Client: The target is a TraR/DksA family transcriptional regulator from Streptomyces.

Target sequence: MTAASSRTTTFDQQIPDCLSVVGPGWHPLLMRLHDQLLALASDYRIEQLTPRLGGLRIYVADRFDDDGEFDGTWADTAGRLAEAVELEAEKTCETCGSPGRARFHGDQHRTWIKTLCDECKAAGPQSPPGVDAP

Starting binder: ERYRFRNYYGEDYIEKFFDELDKRGYVSAEDVERFMKENGLSEDDLDDNRNFRELFRILNLLREEEAQQ

Structure prediction before any mutation:
């Protein structure tokens, strides 16, 4: 389920397959996007869904009709829906889903940016995002 | 012809910049400003796509954080 490096997804997935790459606070906004995309195309695919620098990057795969013609209406609509979720994530605590803002944290070797509410920022030790081997 | 935003507009250099920052684990407003200058990016470019908007978001966050230190 999880992409190899934990910061990106692979092709040919839908949003429910990608939820583990982000904290649970962002799951509801992503599931809303999933429902919207399913309503437009039951076989839609995510090209990339990546948490980055306190934000979320969502690329929905392009679609083509049976004649090979690019579906511009799909691209415009799916892109606008994805962008709205990206903007919402920037104001939503990634851990709990309450209103949040960008926070800088880390230790003497690394600094991370995550979008968190006050309570989640203050709670316990702060870990690097994802699976950071070093 | 524009099949994939990331693969066909050369904006992979912005993605590569973000990947290097994540690997390095720290970033400053100066780093972002230098990247923009070296690549000829300006505020006029920031309305063109989501990658440029993200770059400006990060720059503003860094400027705000550094002003409070």
């Amino acid at each position: 389920m999880t992409a190899a490096s934990s910061r990106t997804t692979t092709f040919d997935q839908q949003i429910p397959d990608c939820l583990s790459v982000v904290g649970p606070g962002w799951h509801p906004l992503l599931m809303r996007l999933h429902d919207q995309l399913l309503a437009l195309a039951s076989d839609y695919r995510i090209e990339q869904l990546t948490p980055r620098l306190g934000g979320l990057r969502i690329y929905v795969a392009d679609r083509f009709d049976d004649d090979g013609e690019f579906d511009g209406t799909w691209a415009d609509t799916a892109g606008r829906l994805a962008e709205a979720v990206e903007l919402e994530a920037e104001k939503t605590c990634e851990t709990c889903g309450s209103p949040g803002r960008a926070r800088f944290h880390g230790d003497q070797h690394r600094t991370w940016i995550k979008t968190l509410c006050d309570e989640c920022k203050a709670a316990g030790p702060q870990s690097p995002p994802g699976v950071d081997a070093p | 012809e524009r099949y994939r935003f990331r693969n066909y507009y050369g904006e992979d250099y912005i993605e590569k910049f973000f990947d290097e920052l994540d690997k390095r684990g720290y970033v400053s407003a100066e780093d972002v400003e230098r990247f923009m200058k070296e690549n000829g990016l300006s505020e006029d470019d920031l309305d063109d796509n989501r990658n440029f908007r993200e770059l400006f978001r990060i720059l503003n966050l860094l400027r705000e954080e550094e002003a409070q230190q």

Consultant: All structures and binding changes here are computed predictions, not measurements.

Client: What does the binder replacement Glu65His do?

Consultant: Glu65, in helix 4, rests against target Phe104. This candidate is predicted to bind more tightly and becomes the baseline. Histidine keeps the contact, and its ring may suit an aromatic neighbor better than a carboxylate does.

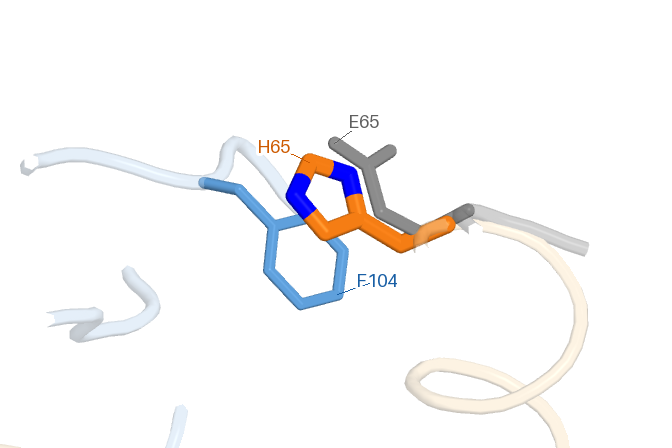
Glu65His beside target Phe104, with the old side chain gray, the new one orange and the target blue. Throughout, dashed lines are the polar contacts of just the one model drawn; the text follows the consensus of the predictions, so the two can differ.

Client: What about Phe5Trp with Glu15Asn?

Consultant: Phe5 grazes target Asp62, while Glu15, in helix 2, forms salt bridges with target Arg52 and Arg57. Predicted binding is essentially unchanged, so the baseline stays. The binder shifts, Trp5 finds no lasting partner, and Asn15 hydrogen-bonds to target Arg52, perhaps offsetting the lost bridges.

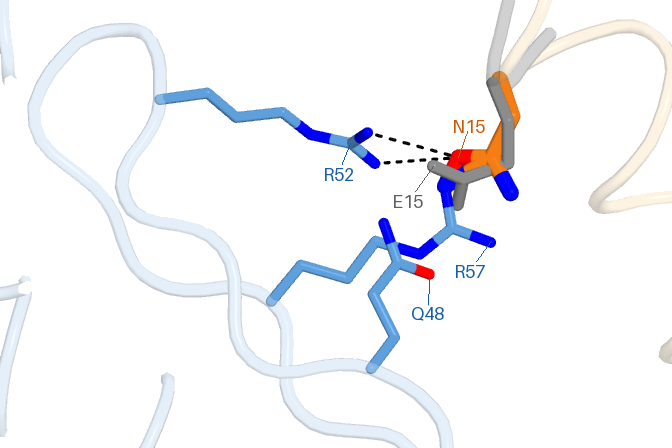
Glu15Asn with target Gln48, Arg52 and Arg57.

Client: And Glu1Gln, Arg6Tyr and Arg57His together?

Consultant: Glu1 brushes target Glu47, and Arg6 lies against target Tyr59. Binder Arg57 pairs with target Glu90 and hydrogen-bonds to the target's Leu53 backbone. The candidate scores below the baseline and is dropped. Gln1 bonds to the target's Phe70 backbone, but Tyr6 loses contact, His57 merely touches Glu90, and binder Glu15 loses its bridge to target Arg57. The lost polar links may be responsible, though no replacement is isolated.

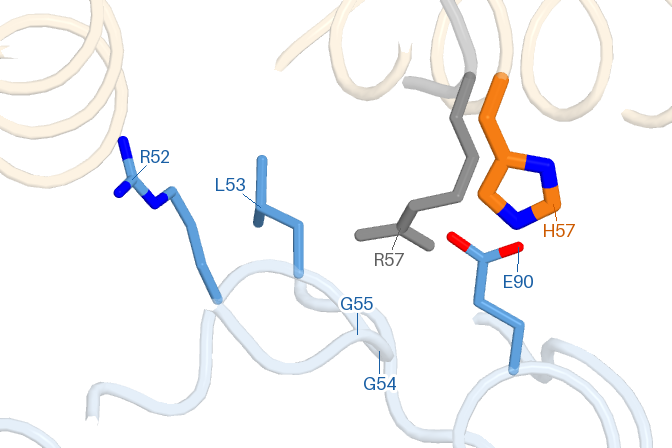
Binder Arg57His near target Leu53 and Glu90.

Client: How does Ile58Trp fare?

Consultant: Binder Ile58, in helix 4, sits against target Leu53. Predicted binding is greatly reduced, so isoleucine stays. Tryptophan reaches target Ile113 as well as Leu53, but the binder moves, suggesting the ring is too bulky here.

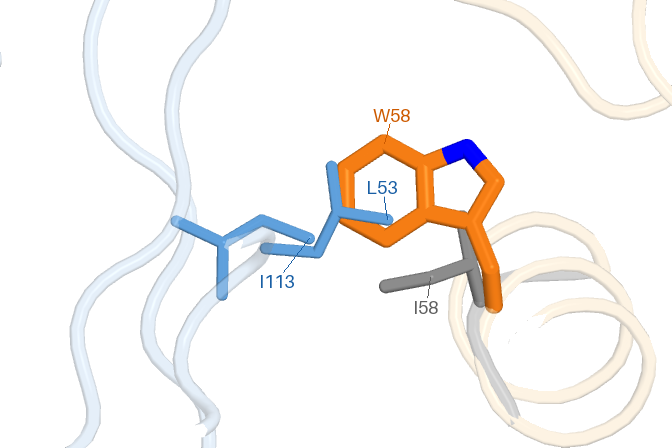
Ile58Trp with target Leu53 and Ile113.

Client: What happens with Arg6Trp?

Consultant: Arg6, in helix 1, leans on target Tyr59. The candidate scores about level with the baseline and is not kept. Trp6 has no stable contact, but in a shifted pose binder Glu11 meets Tyr59 and binder Arg57 bonds to the target's Arg52 backbone, possibly compensating.

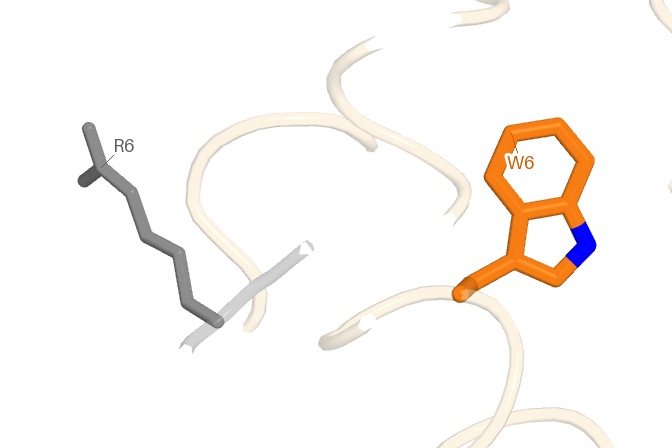
Arg6Trp, with the old binder overlaid on the new pose and no target residue close enough to draw.

Client: And Arg2Asn?

Consultant: Arg2, early in helix 1, has no consistent target partner. Predicted binding holds steady, and the baseline stands. Asparagine finds no partner either, which probably explains the indifference.

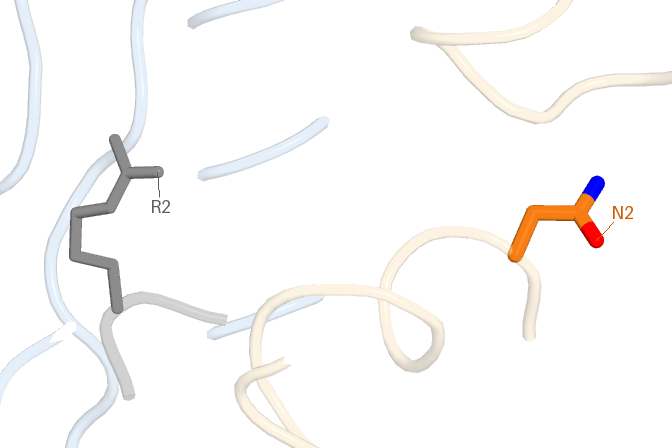
Arg2Asn, with the old binder overlaid on the new pose and no target residue nearby.

Client: What about Tyr3Ile?

Consultant: In this baseline, Tyr3 makes no lasting contact with the target. The two designs score alike, so tyrosine remains. Isoleucine is equally unengaged.

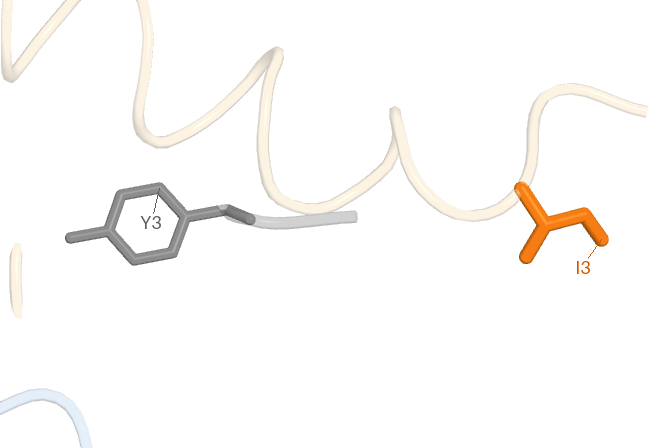
Tyr3Ile, with the old binder superimposed on the new pose and no target residue in range.

Client: How about Leu21Glu with Leu61Asn?

Consultant: Leu21, in helix 2, skims target Leu53, and Leu61, in helix 4, rests on target Ala102. This candidate is predicted to bind far more weakly and is discarded. It has no reliable placement, so its contacts are unknown. Polar groups probably pay to shed water against these nonpolar surfaces, or disturb the binder's own packing, but either replacement could be responsible.

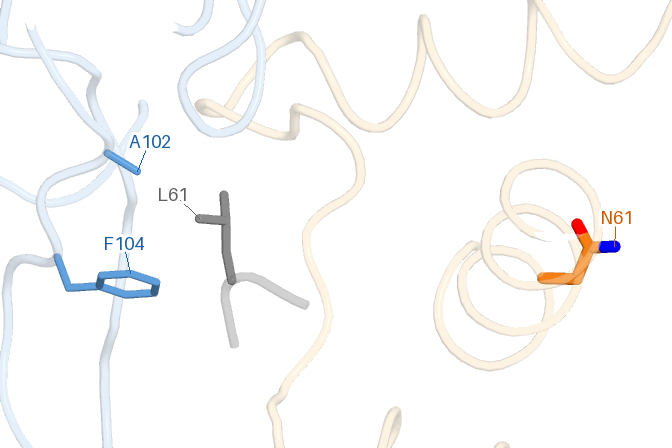
Leu61Asn near target Ala102 and Phe104, with the variant laid onto the earlier design's pose.

Client: What do Phe18Leu and Val27Leu do?

Consultant: Phe18, in helix 2, lies against target Arg52 and Leu53, while loop residue Val27 just reaches target Thr111. Predicted binding is improved, and both replacements enter the baseline. Leu18 keeps the same partners, Leu27 nestles against target Leu53, Thr111 and Ile113, and binder Asp22 now contacts target Arg52 and Leu53, hydrogen-bonding to the latter's backbone. Longer reach at 27 and less bulk at 18 may allow a closer fit, though their effects cannot be separated.

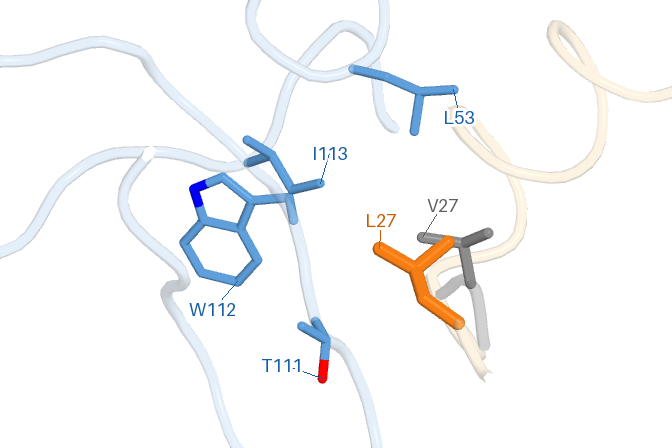
Val27Leu with target Leu53, Thr111, Trp112 and Ile113.

Client: And Glu15Asp, Lys23Arg and Tyr26Arg?

Consultant: Glu15 bridges to target Arg52 and Arg57, while Lys23 and Tyr26 graze target Arg110 and Gln108, respectively. The candidate scores above the baseline and takes its place. Asp15 concentrates on Arg52, with a salt bridge and a backbone hydrogen bond. Arg23 only brushes target Ala4 and Arg110, and Arg26 target Gln108 and His109. The shorter acid may fit Arg52 better, but the gain belongs to the trio.

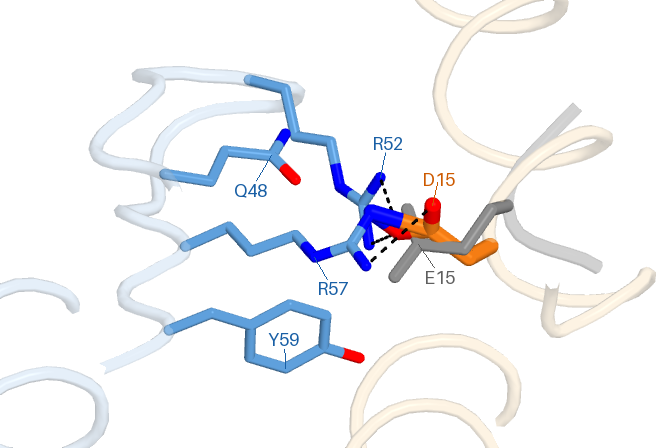
Glu15Asp with target Gln48, Arg52, Arg57 and Tyr59.

Client: What about Lys16Arg with Arg24Glu?

Consultant: Both sit in helix 2, where Lys16 lacks a regular partner and Arg24 skims target Arg110. Predicted binding is about the same, so neither is adopted. The new side chains remain just as peripheral. Binder Arg4 gains a bridge to target Asp62 and contact with target Phe70, without evident benefit.

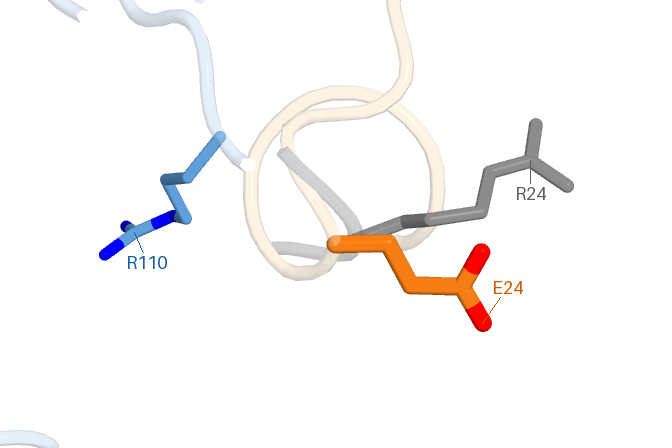
Arg24Glu beside target Arg110.

Client: How do Tyr8Ala, Ile14Val and Arg50Lys fare?

Consultant: Tyr8 and Ile14 make no persistent target contact. Arg50, in helix 4, bonds to the target's Ile58 backbone, touches its Glu83 and bridges to its Glu86. The candidate scores on a par with the baseline, which stays. Lys50 preserves the bond and bridge, probably the essentials, and touches target Tyr59 and the like-charged target Arg57. Elsewhere, binder Asp19 meets target Arg52, binder Glu54 bridges to target Arg57, and binder Leu21 leaves target Leu53.

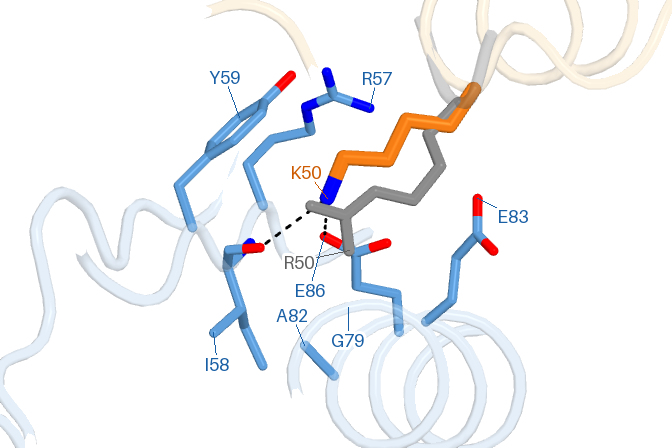
Arg50Lys near target Arg57, Ile58, Tyr59 and Glu86.

Client: And Arg50Lys with Tyr3Pro?

Consultant: Tyr3 now rests on target Asp62 and Phe70, and Arg50 has the partners just described. Predicted binding is effectively unchanged, and neither is kept. Lys50 again holds the bond and bridge. Pro3 loses tyrosine's contacts and binder Leu21 slips off target Leu53, so those contacts appear dispensable.

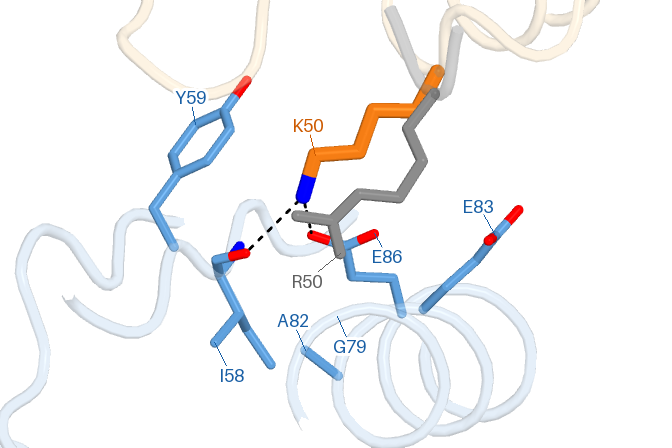
Arg50Lys with target Ile58, Tyr59 and Glu86.

Client: What about Arg24Glu, Glu30Ala and Arg50Lys?

Consultant: Arg24 grazes target Arg110, Glu30 in helix 3 has no steady partner, and Arg50 holds target Ile58 and Glu86. The candidate roughly ties, leaving the baseline in place. Glu24 and Ala30 stay marginal, and binder Leu21 again loses its contact. Lys50 retains both polar links, suggesting either long cation serves.

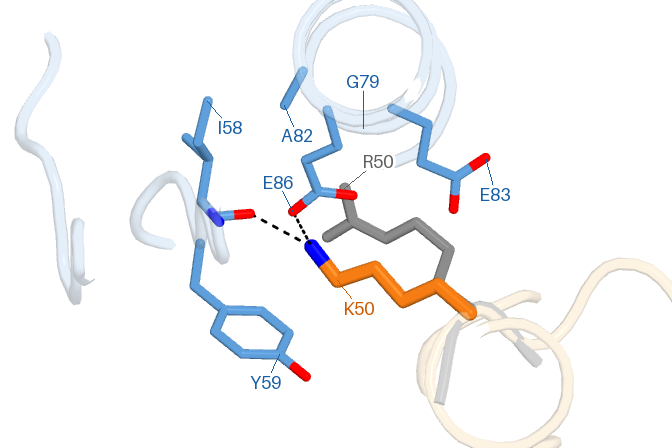
Arg50Lys near target Ile58, Glu83 and Glu86.

Client: And Arg24Glu alone?

Consultant: Arg24 only brushes target Arg110. Reversing its charge leaves predicted binding much the same, so arginine stays. Glu24 also scarcely reaches Arg110, probably too loosely for the attraction to matter.

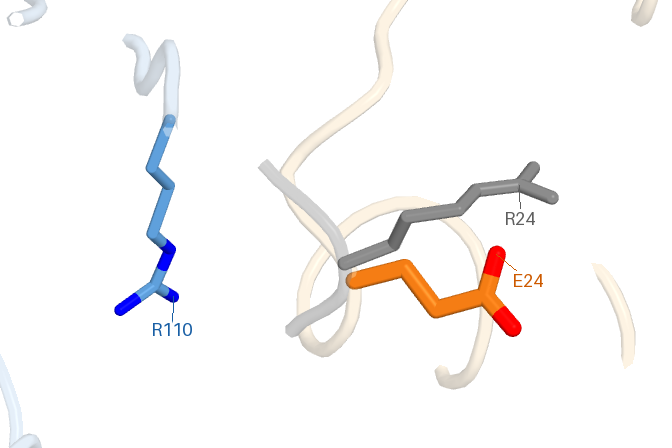
Arg24Glu and target Arg110.

Client: What do Arg26Leu, Leu27Ile and Arg57Lys do?

Consultant: Arg26 skims target Gln108 and His109, Leu27 lies on target Thr111 and Ile113, and binder Arg57 holds the target's Glu90 and Leu53 backbone. The candidate scores about even and is not adopted. Leu26 stays peripheral, Ile27 only grazes target Leu53 and Ile113, and Lys57 keeps the salt bridge without the backbone bond. New links from binder Arg50 and Glu54 to target Arg57 may compensate.

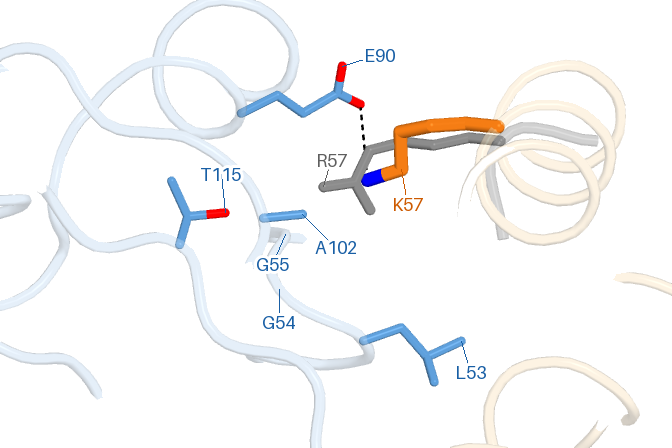
Binder Arg57Lys near target Leu53 and Glu90.

Client: Which design is best overall?

Consultant: The one carrying Glu15Asp, Phe18Leu, Lys23Arg, Tyr26Arg, Val27Leu and Glu65His. It is predicted to bind far more tightly than the start, with a confidently modelled interface.

Its sequence: ERYRFRNYYGEDYIDKFLDELDRRGRLSAEDVERFMKENGLSEDDLDDNRNFRELFRILNLLREHEAQQ

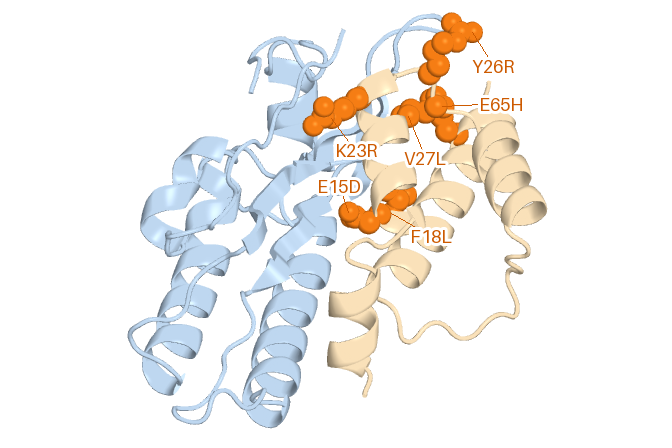
The final complex, with the target pale blue, the binder pale orange and changed side chains as orange spheres.

Client: What does this target want from a binder?

Consultant: The predictions favor medium-sized nonpolar side chains at binder positions 18, 21 and 58 around target Leu53, and leucine at 27 against target Thr111 and Ile113. Nearby, binder Gly25 pairs its backbone with that of Thr111, while binder Leu61, Leu62 and His65 cover target Phe104.

They also favor complementary charges. Binder Asp15, Asp19 and Glu54 bridge to target Arg52, with binder Asp22 bonding to the neighboring backbone. Cations at binder positions 50, 53 and 57 meet target Glu86 and Glu90, and lysine appears tolerated at 50 and 57.

They disfavor tryptophan at binder position 58 and, judging only from combined replacements, polar residues at 21 and 61 or histidine at 57. Helix 1 and position 24 show little to gain from the replacements tried.